Designing a minibinder for a Chloroflexota DNA-binding response regulator

The starting design is a 93-residue minibinder that lays two helices against its target, a DNA-binding response regulator from Chloroflexota.

Target sequence: MGVIRILLADDHPVVREGIRNRLAREDDFIITGETANGEDTIRQTRRLRPGVVLLDVAMPGPGAVPVLEALRRADPSVKVLVLSAFDDDEYIFGMLEAGAAGYALKDERLSTIAEAVRAVAHGETWLSPRVAAKVTHRAMGKNLETEDTPLTEREQEVLQLMAQGKDNNDIAAELVIAERTVKFHVSNIYSKLEVASRTAAVVKALRRKWVKI

Starting binder sequence: SKTRAELEQLIFNQRDRISKLFDKATSKRQLKLLAAFVEKFMDGEDAINEAAWDADDDDEDVLKMMSDFIDKYDVRIDEVAAKLAALIEEEKQ

Co-folded model of the target and the binder:
């Protein structure tokens, strides 16, 4: 087996140290550099020409998709394995469509991350199980007329009104239902979107294009 | 026996079943039926949340309260769904 040259791009020092220490135990890995922002990642990829860039989506800089696109322009042979705390569809499909070789969630065991690095270095696609399930579901949805939203139609109506800046009392008046029924739907929306606030719900909905302003 | 997290997931599944019934409702009578049901369901949830405020995750009294609530409302959700279906049919005629 050839040596796999790895660039670690993550702005969380404790996370980066844990990954470095685990990957350094692999006889076929060399960590050629570490970066904490997107601009340095692009610059070091040109300089070091790593086989794999392990790229955090939440680093400071121009955003993960522009960074990935720039990495691929800088070295078309580089394999980018995305490492993310987030399994939001926007991040997953945005990065895969931009040419990521894999998408691993940060809650994976470090041994699993080492397997993912090896897989993408050898030309395979590697996805964490939850990410793979989402990719498979989306592909099957194209062949079947299934909805790809976690929300019921009523919950969607409530979320749309939330995005328009209406409060629960206004939503209740508009839908001609009790305010407590609106609170019931809002609570379900928070649970299904895995958010804890109204602002977070609206921001996530806009990013997913589930609502229009 | 089920953990608190597993029971919370079951209650969440019940909320989703209730929410899906609203998708079928089109008339004021149908919506009032569901709204009255939601009031009772949320009263039960509030009672659980009050009991669980300072309780440990493995508090047996809270877990039994949650389990009893789930069992009760599995039946009651089926009943309200049947009442809604009957009301929908009545209003088509």
């Amino acid at each position: 087996m050839g040596v796999i040259r790895i660039l670690l791009a993550d702005d969380h020092p404790v996370v980066r140290e844990g990954i470095r220490n685990r990957l350094a135990r692999e006889d076929d890995f060399i960590i050629t550099g570490e970066t904490a922002n997107g601009e340095d990642t692009i610059r070091q990829t040109r300089r070091l020409r790593p086989g794999v860039v392990l790229l955090d989506v939440a680093m400071p800089g121009p955003g993960a998709v522009p960074v990935l696109e720039a990495l691929r322009r800088a070295d078309p042979s580089v394999k980018v394995l995305v490492l993310s705390a987030f399994d939001d569809d926007e991040y997953i499909f945005g990065m895969l469509e931009a040419g990521a070789a894999g998408y691993a969630l940060k809650d994976e065991r470090l041994s699993t991350i080492a397997e993912a690095v090896r897989a993408v270095a050898h030309g395979e696609t590697w996805l964490s199980p939850r990410v793979a399930a989402k990719v498979t579901h989306r592909a099957m949805g194209k062949n079947l007329e299934t909805e790809d939203t976690p929300l019921t139609e009523r919950e969607q109506e409530v979320l749309q009104l939330m995005a328009q800046g209406k409060d629960n009392n206004d939503i209740a008046a508009e839908l001609v239902i009790a305010e407590r029924t609106v609170k019931f739907h809002v609570s379900n929306i928070y649970s299904k979107l895995e958010v804890a606030s109204r602002t977070a719900a609206v921001v996530k909905a806009l990013r997913r294009k589930w609502v229009k302003i | 026996s089920k953990t608190r997290a597993e029971l919370e997931q079951l209650i969440f599944n019940q909320r989703d079943r209730i929410s899906k019934l609203f998708d079928k409702a089109t008339s004021k009578r149908q919506l009032k039926l569901l709204a009255a049901f939601v009031e009772k369901f949320m009263d039960g949830e509030d009672a659980i949340n009050e009991a669980a405020w300072d309780a440990d995750d493995d508090d047996e009294d809270v877990l039994k309260m949650m389990s009893d609530f789930i069992d009760k409302y599995d039946v009651r959700i089926d009943e309200v769904a049947a009442k809604l279906a009957a009301l929908i049919e009545e209003e088509k005629q």

Below, residues numbered up to 93 are the binder's, and higher numbers are the target's. Binder residues R15, I18, V38, F41 and M42 gather around the target's aromatic F184, while F22 rests against R154, T181 and H185. Along the binder's first helix, R15, S19 and D23 make hydrogen bonds, and D16 forms a salt bridge with K192. On its second helix, E39, D43 and D46 pair with the positively charged R180.

All structures and outcomes here are computed rather than measured, with each effect judged by comparing predicted interfaces. Each variant is built from, and compared with, the best design so far, called the reference.

1. Can the D23H+E39Y variant out-bind the reference? Prediction: No, it falls short. In the reference, D23 hydrogen-bonds to the backbone of E153 and R154, and E39 forms a salt bridge with R180. Replacing both carboxylates with rings probably sacrifices these links, although the variant cannot be placed reliably on the target.

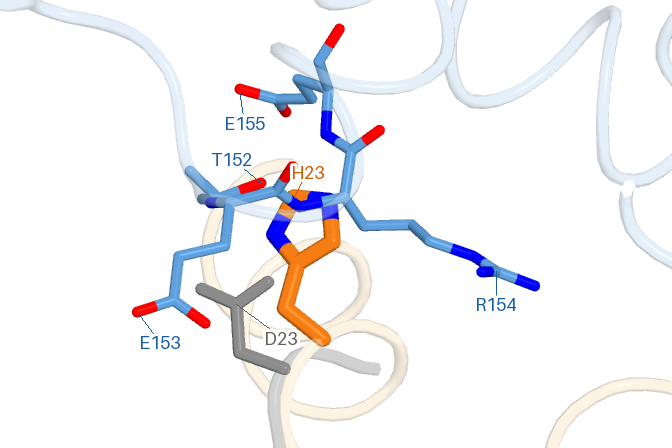
D23H overlaid on the reference pose near target T152, E153, R154 and E155, with the old side chain gray, the new one orange and target residues blue. The close-ups each come from a single predicted structure, whose polar contacts are dashed; a bond that most other predictions lack is treated as absent in the text.

2. Which tag fits S19R+M42W: better, worse or tie? Prediction: Worse. The small S19 hydrogen-bonds to T152 and E155, and the flexible M42 lies against R180 and F184. Both replacements are bulkier and may crowd the interface, but their contacts are uncertain.

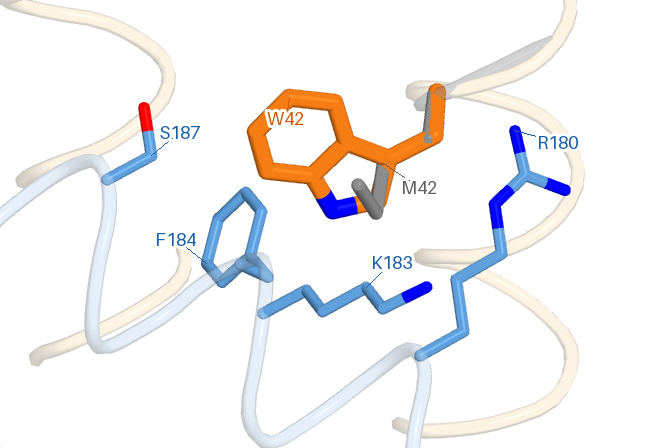
M42W overlaid on the reference pose, with target R180, K183, F184 and S187.

3. Is binding up, down or flat after L31Q+D43G? Prediction: Down. L31 only grazes R154 and I177, whereas D43 pairs with R180. Glycine removes that charge and tends to loosen helices. This could explain the drop, though no dependable pose emerges and glutamine may also contribute.

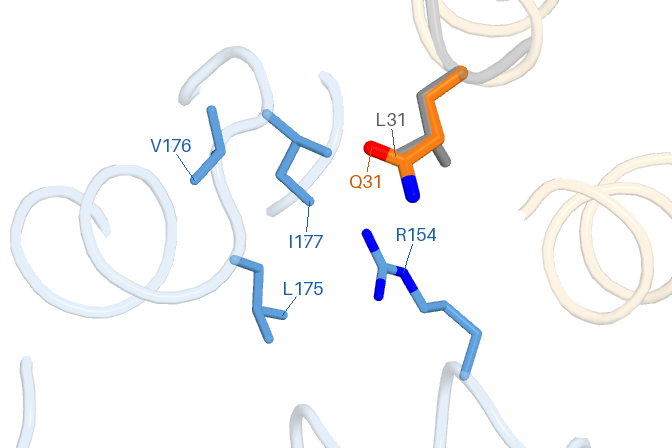
L31Q overlaid on the reference pose, with target R154, L175, V176 and I177.

4. How is binding affected by L31N+E39D? Prediction: Positively. N31 settles against I177, which leucine only brushes. The shorter D39 gives up packing against R180 but keeps the salt bridge and adds a backbone hydrogen bond with it. Either substitution could be improving the fit. Both carry forward into the new reference.

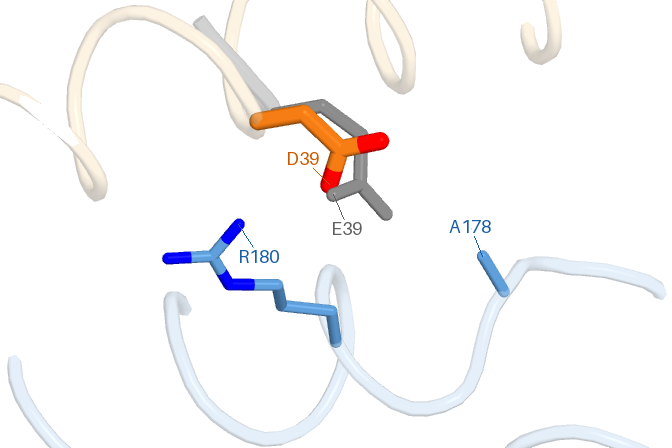
E39D beside target A178 and R180.

5. Suppose N31F+D46E is swapped in: is that an upgrade for binding? Prediction: No, a downgrade. F31 leans on R154 in place of I177, while E46 preserves the salt bridge to R180. Losing the I177 contact is a plausible cause, but a cost from the longer acid cannot be excluded.

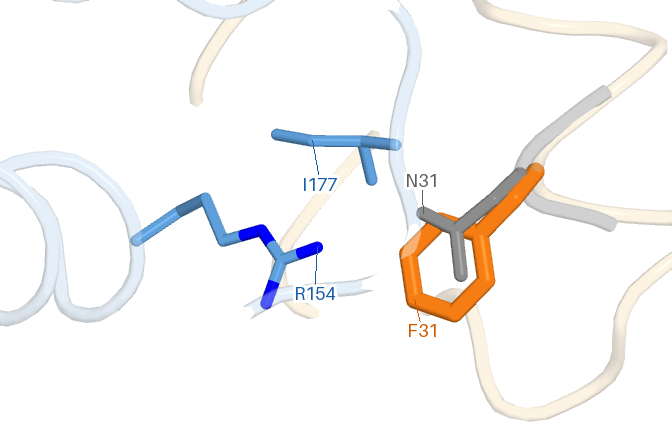
N31F beside target R154 and I177.

6. Can the R15E+F22P variant out-bind the reference? Prediction: No, it falls far short. In the reference, R15 lies along F184 and N188, hydrogen-bonding to N188 and the F184 backbone, and F22 covers R154, T181 and H185. The variant's placement is unresolved, but glutamate cannot donate arginine's hydrogen bonds, and proline removes the aromatic ring and may kink the first helix.

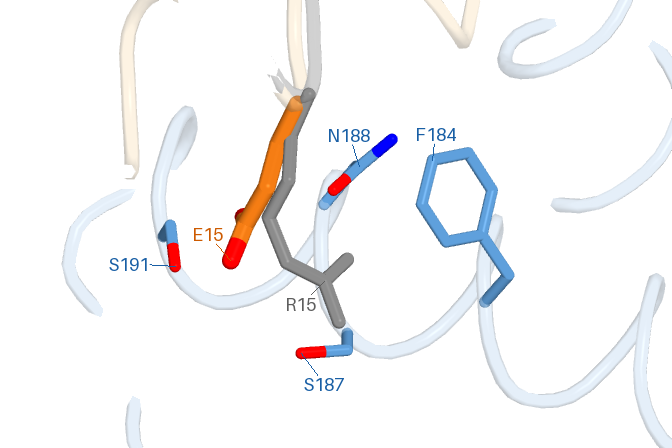
R15E overlaid on the reference pose, with target F184, S187, N188 and S191.

7. Is N31V+A35I better, worse or a tie? Prediction: Far worse. N31 sits against I177, and A35 lightly touches A178 and T181. Branched, nonpolar side chains may fit poorly beside this target loop and cannot hydrogen-bond to its backbone. Without a trustworthy pose, that explanation is tentative.

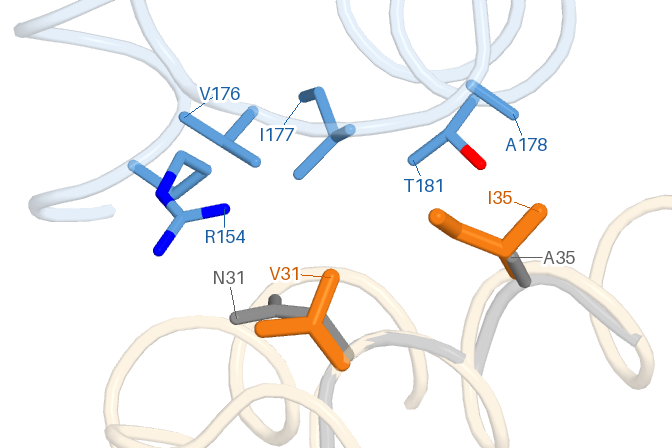
N31V+A35I overlaid on the reference pose, with target R154, V176, I177, A178 and T181.

8. Up, down or flat: where does binding go after R15E+K20D? Prediction: Sharply down. R15 holds F184 and N188, while K20 just reaches T152. The new contacts are unclear. Besides removing arginine's bonds, the two charge reversals make the first helix more acidic, which may repel the target's E153 and E155.

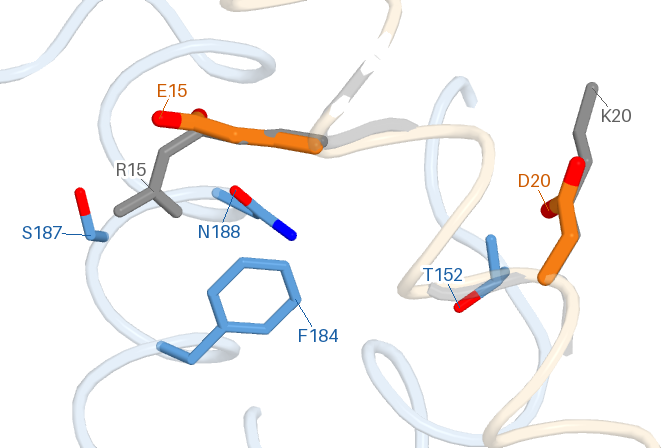
R15E+K20D overlaid on the reference pose, with target T152, F184, S187 and N188.

9. How does R15E+A25I affect binding? Prediction: Negatively. A25, in a binder loop, makes only glancing contact with R154, so suspicion again falls on losing R15's hold on F184 and N188. The variant has no reliable placement, and the contacts do not explain why it suffers less than the earlier R15E variants.

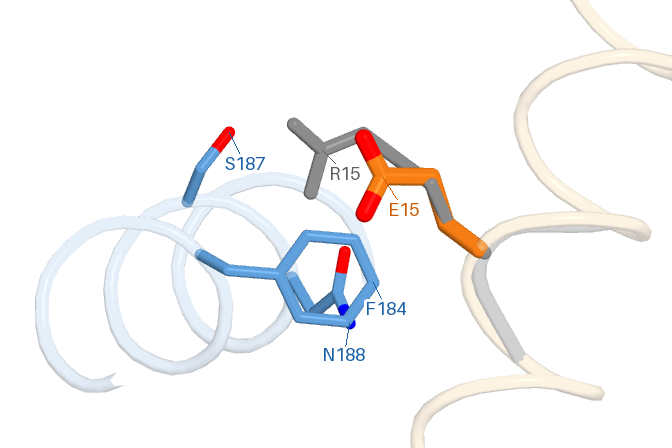
R15E overlaid on the reference pose, with target F184, S187 and N188.

10. Would swapping in S19G+D23G upgrade binding? Prediction: No, it is a large downgrade. S19 and D23 together hydrogen-bond to the target stretch from T152 to E155. Glycines offer no side chains for those bonds and may also destabilize the first helix. How this variant would dock is uncertain.

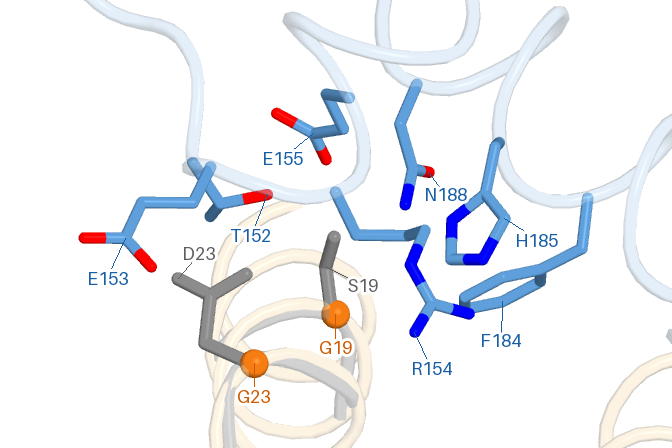
S19G+D23G overlaid on the reference pose, with target residues including T152, E153, R154 and E155.

11. Can the R15Q+D16E variant out-bind the reference? Prediction: No, it falls far behind. Glutamine stays polar but lacks the reach and charge that R15 brings to F184 and N188. Glutamate keeps D16's charge, yet its extra length could upset pairing with K192 or increase repulsion from E155. The modelled pose is too doubtful to separate these explanations.

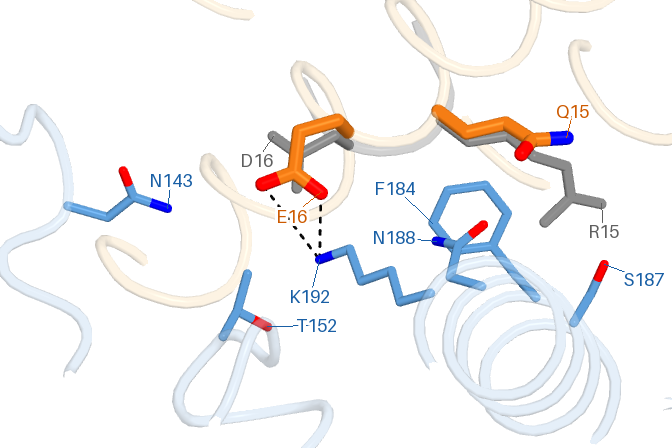
R15Q+D16E with target N143, T152, F184, S187, N188 and K192.

12. Which tag suits R15F+N31T: better, worse or tie? Prediction: Much worse. Phenylalanine could in principle stack on F184, but its ring cannot replace R15's hydrogen bonds. Threonine may also disturb the contact N31 makes with I177. Neither new side chain can be located with confidence.

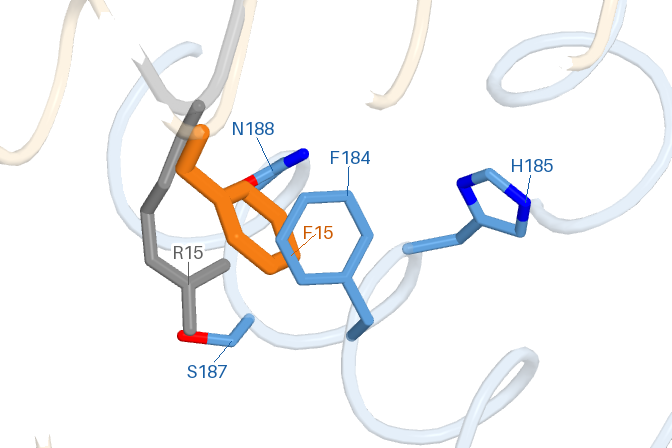
R15F overlaid on the reference pose, with target F184, H185, S187 and N188.

13. Is binding up, down or flat with D16R+V38Y? Prediction: Far down. D16 pairs with K192, and the compact V38 sits against F184. No convincing arrangement emerges for the variant, but arginine would bring a positive charge toward K192, and tyrosine may overfill the space beside F184.

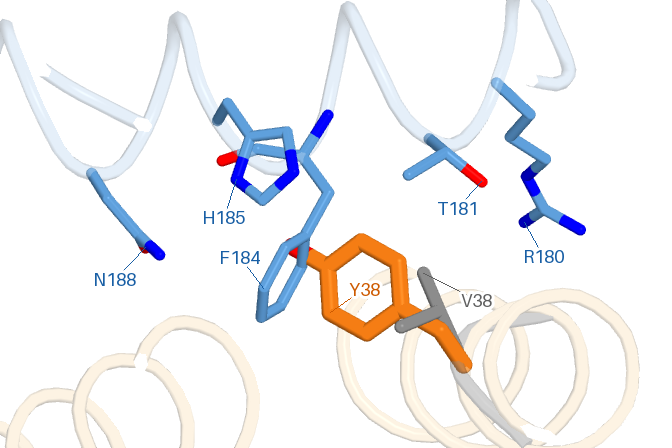
V38Y overlaid on the reference pose, with target R180, T181, F184, H185 and N188.

14. How is binding affected by R15G+F41I? Prediction: Very negatively. R15 and F41 meet F184 from different helices. Removing one side chain and shrinking the other probably opens up the cluster around that ring, though the resulting contacts are unknown.

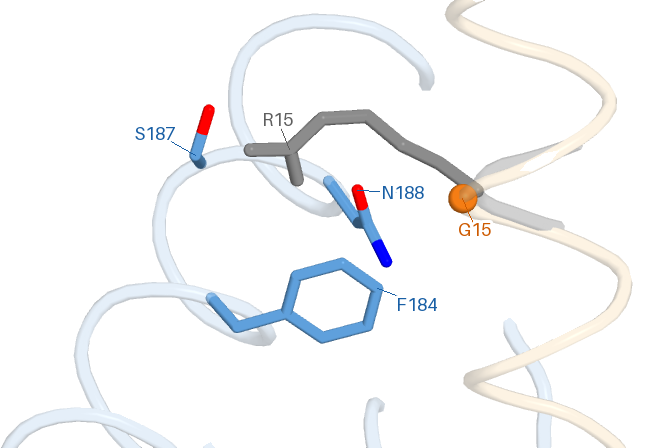
R15G overlaid on the reference pose, with target F184, S187 and N188.

15. Suppose S19L+D39S goes in: is that an upgrade? Prediction: No, a steep downgrade. Leucine lacks the hydroxyl that S19 offers T152 and E155, and serine cannot keep D39's salt bridge to R180. The pose is unsettled, but both helices likely lose a polar anchor.

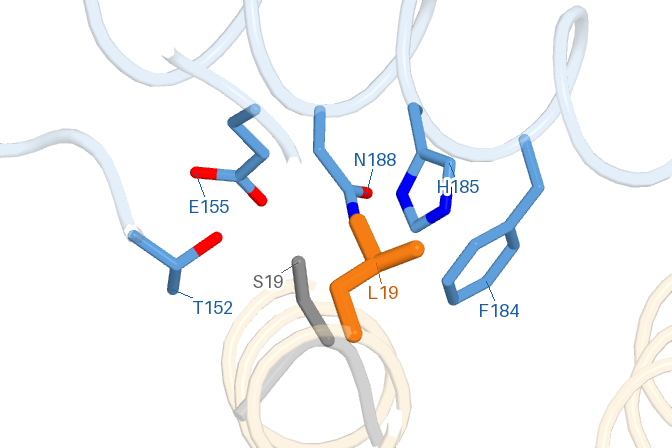
S19L overlaid on the reference pose, with target T152, E155, F184, H185 and N188.

16. Can the A35D+D56P variant out-bind the reference? Prediction: Yes, by a wide margin. Where alanine hardly reaches the target, D35 nestles against I177 and A178 and hydrogen-bonds to T181 and the A178 backbone. Nearby, K28 now meets V176, N31 hydrogen-bonds to the V176 backbone, and F22 gains a backbone hydrogen bond with R154. Position 56 lies in a binder loop, with no lasting target contact before or after. The contacts suggest that aspartate suits the loop's polar groups, but proline could help by stiffening the binder, and neither is tested alone. Both carry forward.

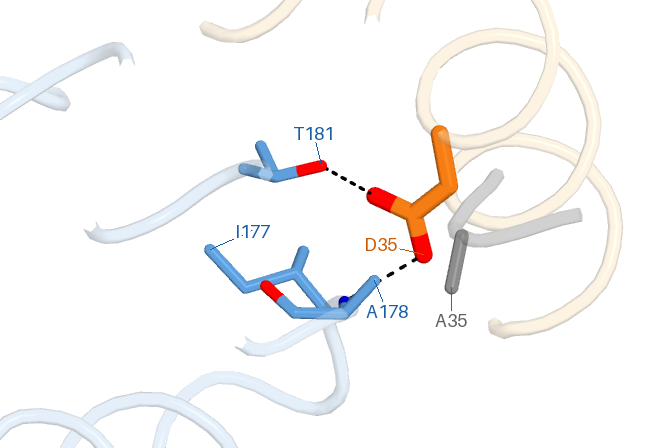
A35D beside target I177, A178 and T181.

The best design overall is L31N+A35D+E39D+D56P. It is predicted to bind far better than the starting design, with a confidently modelled interface.

Final binder sequence: SKTRAELEQLIFNQRDRISKLFDKATSKRQNKLLDAFVDKFMDGEDAINEAAWDAPDDDEDVLKMMSDFIDKYDVRIDEVAAKLAALIEEEKQ

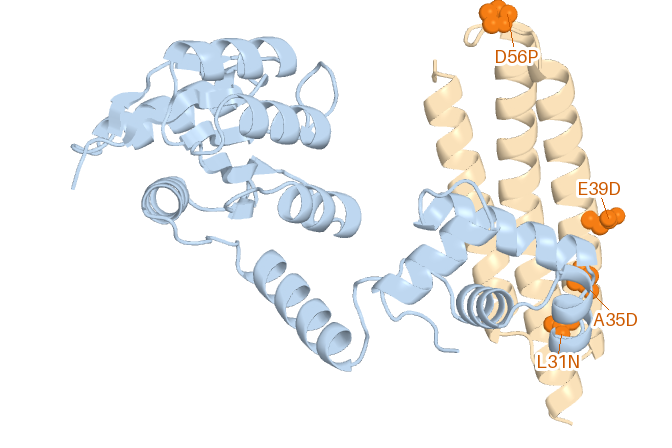
The whole final complex, with the target pale blue, the binder pale orange and side chains that differ from the start as orange spheres.

The predictions favor a nonpolar cluster around the target's F184, bordered by well-matched polar groups. Because substitutions come in pairs, the preferences at single positions are inferences. Binder I18, V38, F41 and M42 form the cluster, and the aromatic F22 covers R154, T181 and H185. Arginine at position 15 adds both packing and hydrogen bonds, and every variant replacing it fares worse.

Around that center, the predictions favor a small hydroxyl at binder position 19 for T152 and E155, aspartate at 23 for the neighboring target backbone, and aspartate at 16 for K192. Aspartates at 39, 43 and 46 complement R180. Short polar side chains, N31 and D35, suit the target loop from V176 to A178. The predictions disfavor variants with extra bulk at 19, 38 or 42, branched nonpolar residues at 31 and 35, charge reversals along the first helix, or glycine or proline in place of contact residues in either helix.